Student: The target is a bacterial DUF2203 domain-containing protein: MSNDAGRRRSPAGSDRALGSSSLRSVDFPEGPPMFTIPEVNALIPTLNLIVAQQLREQSEIEQRLAELTQRIGRTPDTLELTSTDVPDVRRLKRELRERIRRYESGWQRVRALGGIVKDPQIGLVDFFGRVEGRPVWLCWRYGEDSLAYYHELDAGYRGRRPIRADIRRHLLN

The starting nanobody, numbered sequentially along its chain, is: QVQLVESGGGLVQAEGSLRLSCLVSGDTISASVMGWYRQAPGKQREFVARIYAFDITDYADSVRGRFTISKDNSKKTLYLQMGSLQPEDTAVYYCRLDGPRIYWGQGTQVTVSS

The two are predicted to dock like this:
Amino acid sequence: MSNDAGRRRSPAGSDRALGSSSLRSVDFPEGPPMFTIPEVNALIPTLNLIVAQQLREQSEIEQRLAELTQRIGRTPDTLELTSTDVPDVRRLKRELRERIRRYESGWQRVRALGGIVKDPQIGLVDFFGRVEGRPVWLCWRYGEDSLAYYHELDAGYRGRRPIRADIRRHLLN
Amino acid sequence: QVQLVESGGGLVQAEGSLRLSCLVSGDTISASVMGWYRQAPGKQREFVARIYAFDITDYADSVRGRFTISKDNSKKTLYLQMGSLQPEDTAVYYCRLDGPRIYWGQGTQVTVSS
């Protein structure tokens, strides 16, 4: 179910729109870019679109892998075509290769926005931020309408805490 | 700060086996494409093996059937099991992670004597 939704760095497309000033590096040599709550909230509509597609593609890929497993009698470890593949198997392998390529490209788009994909199965994406002067993960899960949670760097999703109003004002600064 | 550290290289006789490991630290490897590349002296770095989401793999023709890529997400480790090694497999082997950008490990030397 949805939660409220937060900024520090622009997505890759927004970096182009903003020119080169304050350019965010997708590579994090000094650490990941820092985000504020408004910065992450501004990304959530785009994140919802990307992650919705990722979860749908995951389901489609899983269905077709199960179908391929049934047809070849074992769990496939490769999708390379062989001369002995019957036409239905060849078609299924080609479709799976393209779907997996799209799936991975979609997660790269989330990473280009500054998101860290913590759990792709549920659409869990974290952004690096601060609470009370210390770095934390600003925590978003697909379906949450706004950024409403954070967790310590050494904690996971189960350890996430609500962002209180006084903390929100501090992160906005 | 993503770091990739390869291990498991060494000297081995032809037809021998080695298992390479690549430990990833600093971030999760969830939904990332990972792979192995190698570079022999005087040659360009070349693709060896890649593992995609859903444990789907891809191999260079020169190693297909002899090498096996795998990973363990809980240990954040990528593996390359190399069998039937030949002198032409001699190279520095590099781990690669496709994260926010492409990350490379430092490499581990594999030397196959005849």

Tutor: All structures and outcomes here are computed predictions, so experiments might disagree.

Student: The first round makes S32W and I56W. In CDR1, S32 hydrogen-bonds to target R111; in CDR2, I56 rests against target L79 and I100. True or false: the mutant binds less well than the starting design.

Tutor: True, it is predicted to bind far less well. No reliable pose emerges. Either tryptophan may be too bulky, and the serine hydroxyl is gone. We keep the starting design.

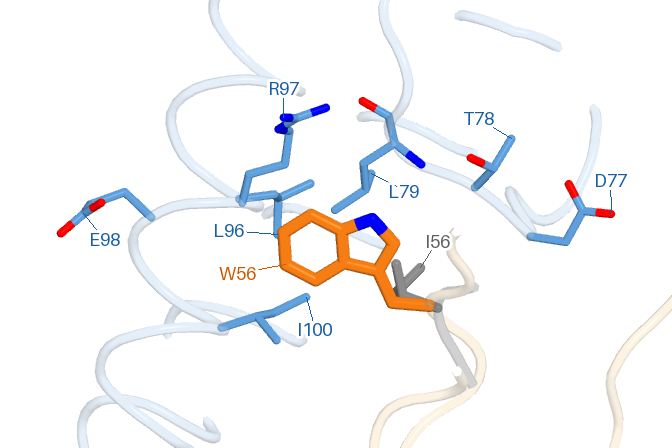
I56W overlaid on the earlier pose near target L79 and I100, with the old side chain gray, the new orange and target residues blue. Only one of the repeated predictions is pictured each time, with dashes for its possible hydrogen bonds; a bond that most other predictions lack is treated as absent in the text.

Student: Next come D27A and R101Y. Binder D27, in CDR1, grazes target I116; R101, in CDR3, forms a salt bridge with the target's own D27. Do they strengthen, weaken or preserve binding?

Tutor: They greatly weaken it, by this estimate. A27 finds no lasting partner, Y101 lies against target F28 and P29, and the shifted binder loses D98's backbone hydrogen bond to target Q108. Ring packing may not compensate for the lost charge pair.

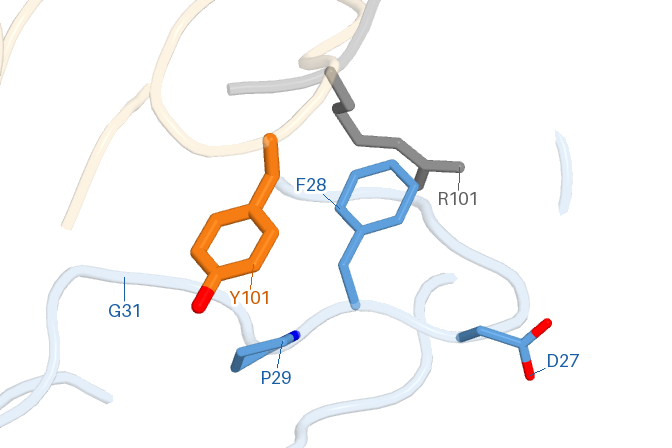
R101Y beside target D27, F28 and P29.

Student: Choose a label for A31V, V33A and G99S: beneficial, detrimental or neutral. A31 contacts target W107 and P120, and its backbone bonds to R111. V33 leans on target E104, and G99's backbone bonds to target Q108.

Tutor: Beneficial, the prediction says, so this becomes the working design. V31 reaches target Y103 as well as W107 and P120, A33 only skims E104, and S99 hydrogen-bonds to R111. As the pose adjusts, binder D27 gains a salt bridge with target R111, I56 trades target I100 for T78, and F54 leaves target E62. Valine plausibly fills the aromatic patch better, though the three mutations share the credit.

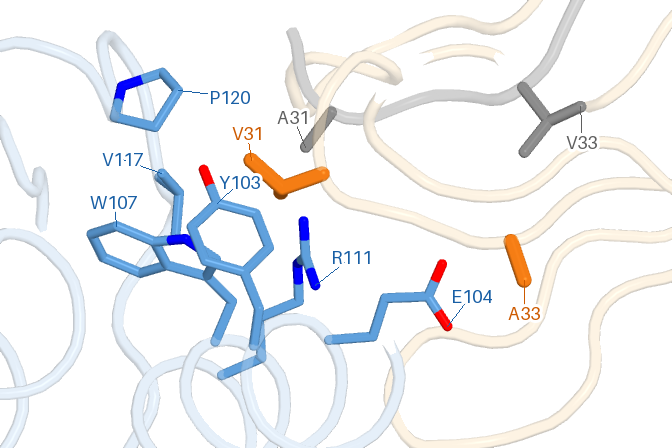
A31V and V33A near target Y103, E104, W107 and P120.

Student: Are F54W and P100R favourable or unfavourable? In CDR2, F54 nestles against target Q58, I61, L65 and Y103; in CDR3, P100 brushes target Q108 and R111.

Tutor: Unfavourable, as modelled. W54 keeps those neighbours and hydrogen-bonds to target E62, while R100 meets target F28 and R111. However, the pose moves and S99 no longer nestles against R111. Putting two arginines together may cost more than the new contacts return.

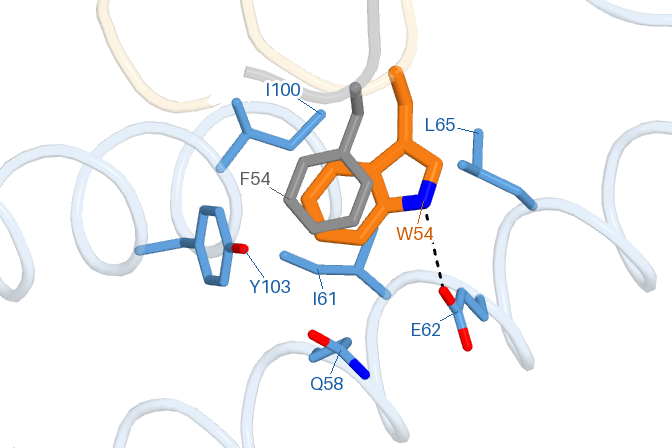
F54W among target Q58, I61, E62, L65 and Y103.

Student: Now R50L and S99G. R50, in CDR2, has no regular target partner; S99 bonds to target R111. True or false: binding falls below the working design's.

Tutor: True, and the predicted fall is steep. The pose shifts, L50 also lacks a partner, and G99 hardly reaches R111. Losing the hydroxyl could matter, as could an indirect effect of replacing R50.

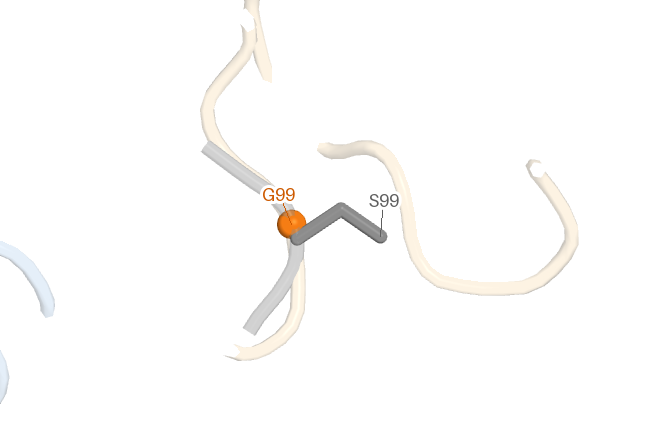
S99G, with the old binder overlaid on the new pose and no target residue near enough to draw.

Student: What is your estimate for F54Y, S99H and R101T? F54 sits against target I61, L65 and Y103, S99 bonds to target R111, and R101 now just grazes target V26.

Tutor: Much weaker binding, by this estimate. The nanobody docks differently: Y54 lies on target L65, T78, L79 and I100, H99 skims R111 and V117, and T101 meets I116. The added hydroxyl or the bulkier histidine may not fit the earlier arrangement.

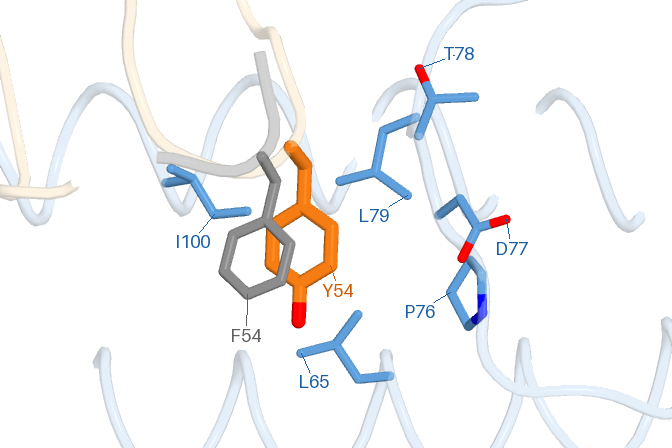
F54Y near target L65, T78, L79 and I100, with the old binder overlaid on the new pose.

Student: Which label suits R50Y and D98Y? R50 has no stable target contact, and D98, in CDR3, bonds through its backbone to target Q108.

Tutor: Strongly detrimental in the prediction, with no dependable pose. Tyrosine could make the same backbone bond, so crowding or altered loop shape seems the likelier cause.

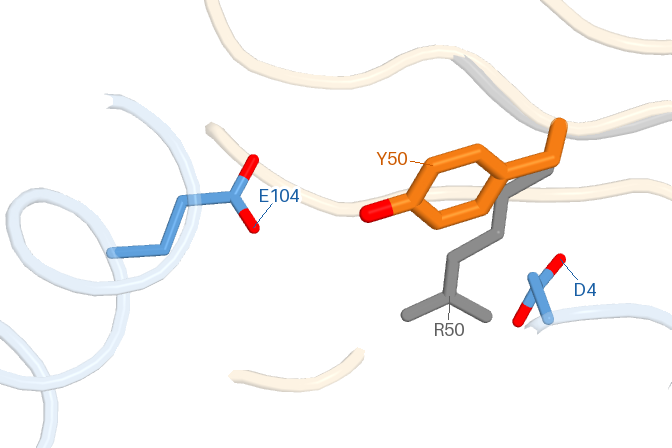
R50Y overlaid on the earlier pose near target D4 and E104.

Student: State whether F54G and D55S are favourable. F54 contacts target Q58, I61, L65 and Y103, while D55 lightly touches target D77.

Tutor: They are predicted to be very unfavourable, and the binder has no convincing placement. Glycine removes the ring from a largely hydrophobic surface and may loosen CDR2, although D55S could contribute.

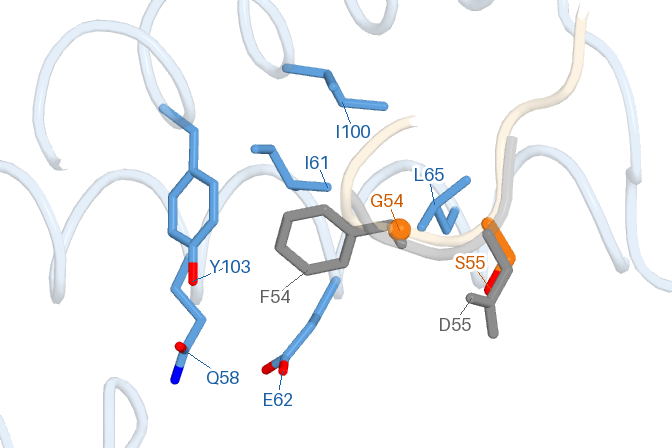
F54G and D55S overlaid on the earlier pose near target I61, L65 and Y103.

Student: This round makes S30W and D98L. S30, in CDR1, brushes target P120, and D98's backbone bonds to target Q108. True or false: the mutant binds less well.

Tutor: True, far less well by prediction, and its pose is unresolved. Both hydrophobic replacements for D98 have fared badly, perhaps because aspartate supports the loop, but each came with another bulky mutation.

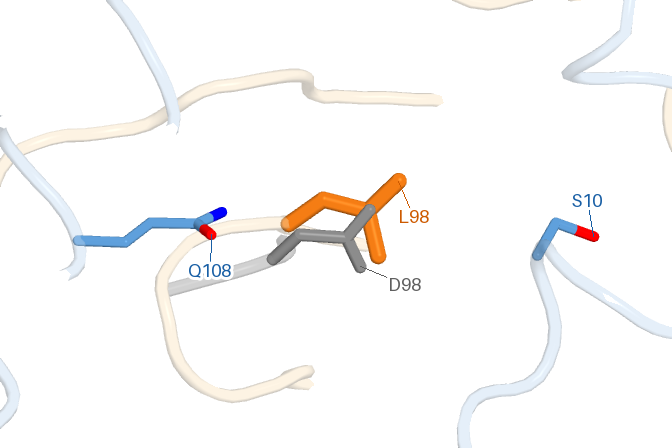
D98L overlaid on the earlier pose near target S10 and Q108.

Student: Do Y52T and P100V strengthen, weaken or preserve binding? Y52, in CDR2, rests on target E104; P100 makes only glancing contact with target Q108 and R111.

Tutor: They strengthen it, by this estimate, and both enter the working design. In the shifted pose, T52 meets target I100, and V100 settles against target R111 and A112. Valine may suit alanine and the hydrocarbon part of arginine, while the smaller threonine may let CDR2 sit closer. Neither is tested alone.

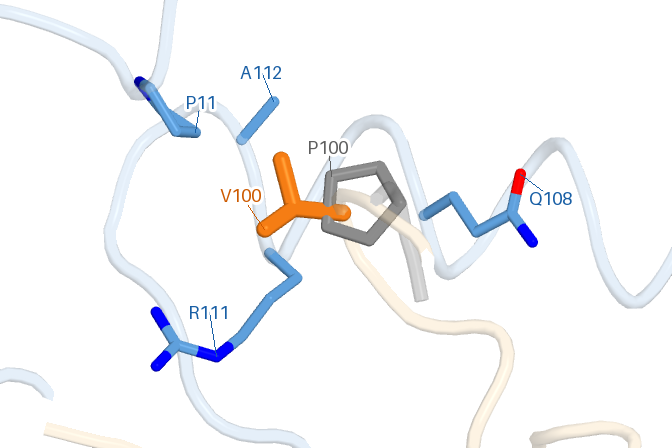
P100V near target Q108, R111 and A112.

Student: Choose a label for G26V, F54I and I102L. G26 in CDR1 and I102 in CDR3 have no consistent partners; F54 now contacts target Q58, I61, L65, I100 and Y103.

Tutor: Heavily detrimental, as computed, with no trustworthy pose. Isoleucine is hydrophobic but may not cover what the flat ring does. Valine might also restrict a backbone turn at binder position 26.

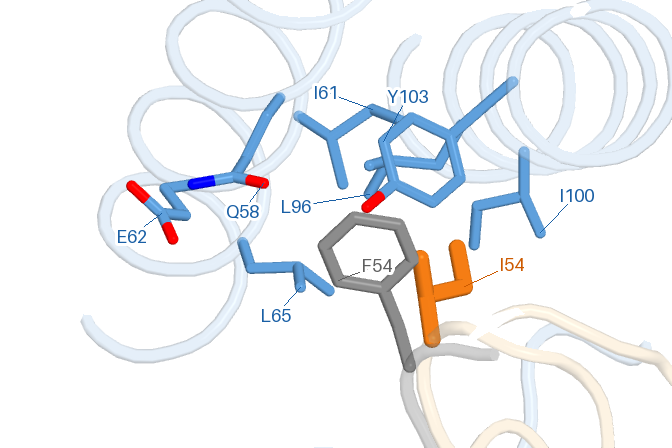
F54I overlaid on the earlier pose near target I61, L65, I100 and Y103.

Student: Are T28G, R50L and F54I favourable or unfavourable? T28, in CDR1, hydrogen-bonds to target V117's backbone, R50 has no fixed partner, and F54 occupies that same patch.

Tutor: Very unfavourable in the model, again without a credible pose. Both the hydroxyl and the ring disappear, so either loss could be responsible, as could R50L.

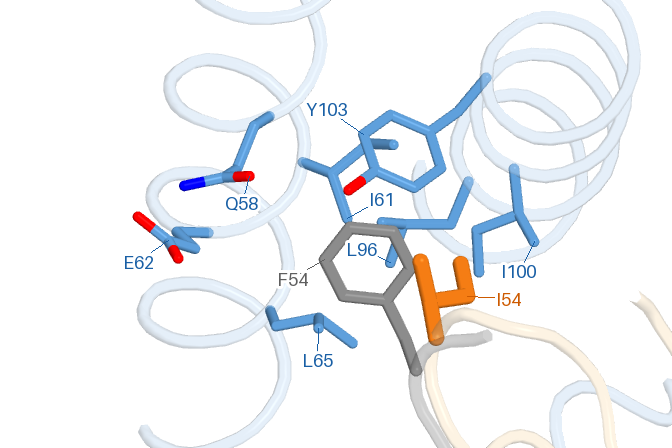
F54I overlaid on the earlier pose near target Q58, L65 and Y103.

Student: Next are R96F and V100I in CDR3. R96 has no persistent target contact, and V100 lies against target R111 and A112. True or false: binding gets worse.

Tutor: False; it is predicted to bind about as well. F96 has no partner, and I100 keeps valine's neighbours, suggesting room for either branched side chain. With a shift in pose, binder Y37 meets target R8 and D98 gains a hydrogen bond to target Q108, without clear benefit. The working design stays.

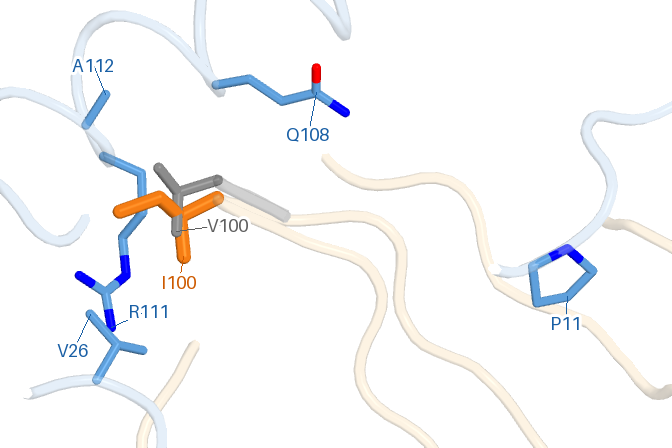
V100I beside target R111 and A112.

Student: Your estimate for A53T and D55Y in CDR2? A53 tucks against target Y103 and E104, its backbone bonding to E104; D55 skims target D77.

Tutor: They sharply weaken binding, by this estimate. T53 loses its hold, and Y55 only brushes target L65 and P76 through L79. The displaced CDR1 also loses its links to target R111, V117 and Y103. Position 53 may be too tight for a branched side chain, or the tyrosine may push the loop away.

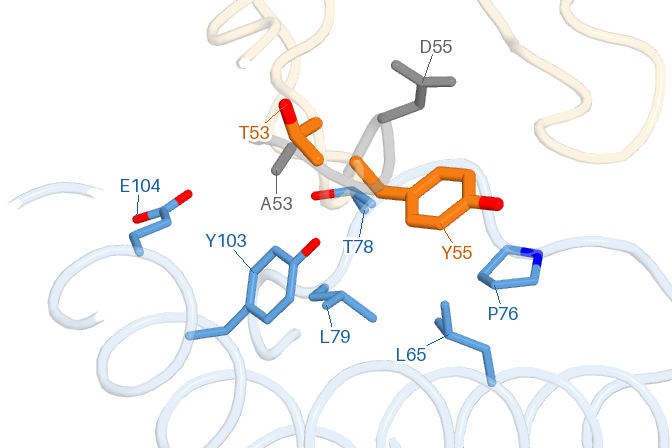
A53T and D55Y near target L65, L79, Y103 and E104.

Student: Which label fits V31G and A33V? V31 contacts target Y103, W107 and P120; A33 grazes target E104.

Tutor: Severely detrimental, by prediction. G31 loses those contacts, and V33 still only grazes E104. The binder shifts, breaking the D27 salt bridge and the hydrogen bonds from T28 and A53. V31 probably anchors CDR1, though restoring valine at 33 may also hurt.

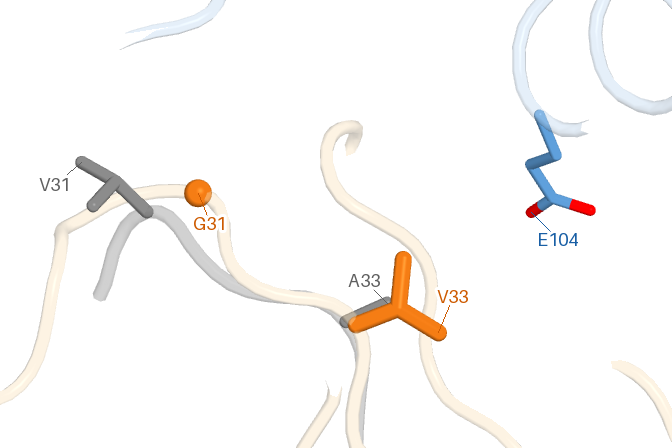
V31G and A33V near target E104, with the old binder overlaid on the new pose.

Student: State whether D27G and T57I are favourable. Binder D27 pairs with target R111, and T57, in CDR2, bonds to target D77's backbone through both its backbone and its side chain.

Tutor: They are expected to be highly unfavourable, and no pose is well supported. Glycine cannot form the salt bridge and isoleucine has no hydroxyl, so two polar anchors probably go together.

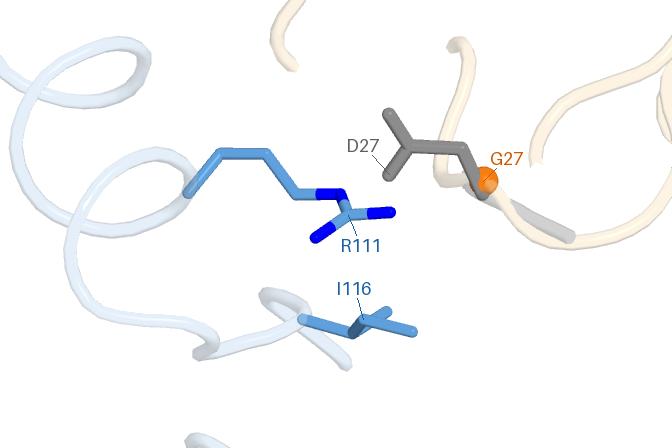
D27G overlaid on the earlier pose near target R111 and I116.

Student: Now T28S, R101F and I102V. T28 bonds to target V117's backbone, while R101 and I102 have no lasting contacts. True or false: the mutant binds less well than the working design.

Tutor: False; predicted binding is about the same, so the working design stands. The pose shifts, but S28 retains the bond, suggesting the hydroxyl is what counts. F101 and V102 remain without partners.

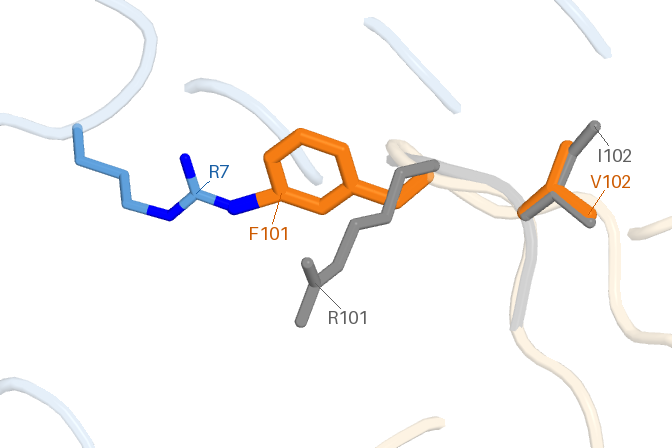
R101F and I102V near target R7, with the old binder overlaid on the new pose.

Student: Which design is best overall?

Tutor: The one carrying A31V, V33A, Y52T, G99S and P100V. It has a confidently modelled interface and is predicted to bind better than the start: QVQLVESGGGLVQAEGSLRLSCLVSGDTISVSAMGWYRQAPGKQREFVARITAFDITDYADSVRGRFTISKDNSKKTLYLQMGSLQPEDTAVYYCRLDSVRIYWGQGTQVTVSS

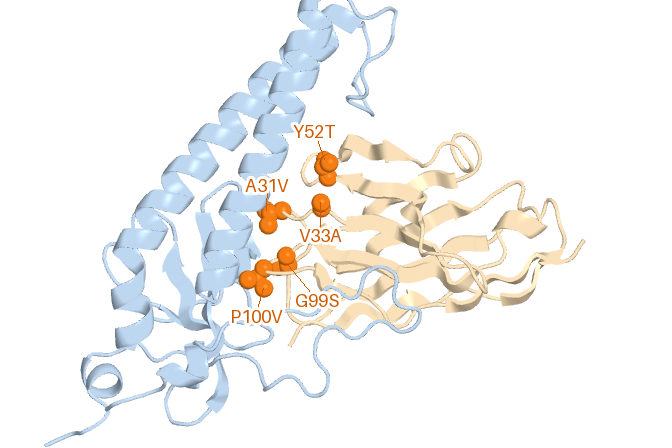
The final complex, with the target pale blue, the binder pale orange and the changed side chains as orange spheres.

Student: So what does this target want from a binder?

Tutor: The predictions favour phenylalanine at binder position 54, against target I61, L65, I100 and Y103, and valine at 31, against target Y103, W107 and P120. They favour valine or isoleucine at 100, beside target R111 and A112, and small residues at 33, 52 and 53, with I56 resting on target D77 through L79.

Around that packing, they favour aspartate at 27 for target R111, a hydroxyl at 28 for target V117's backbone, and threonine at 57 for target D77's backbone. Framework R64 pairs with target E80, and the backbones of D98 and S99 bond to target Q108.

They disfavour replacing F54, R50 or D98, putting glycine at the anchoring positions, and adding bulk at 30, 32, 53, 55 or 56. Every round combines mutations, so these preferences for single positions remain inferences.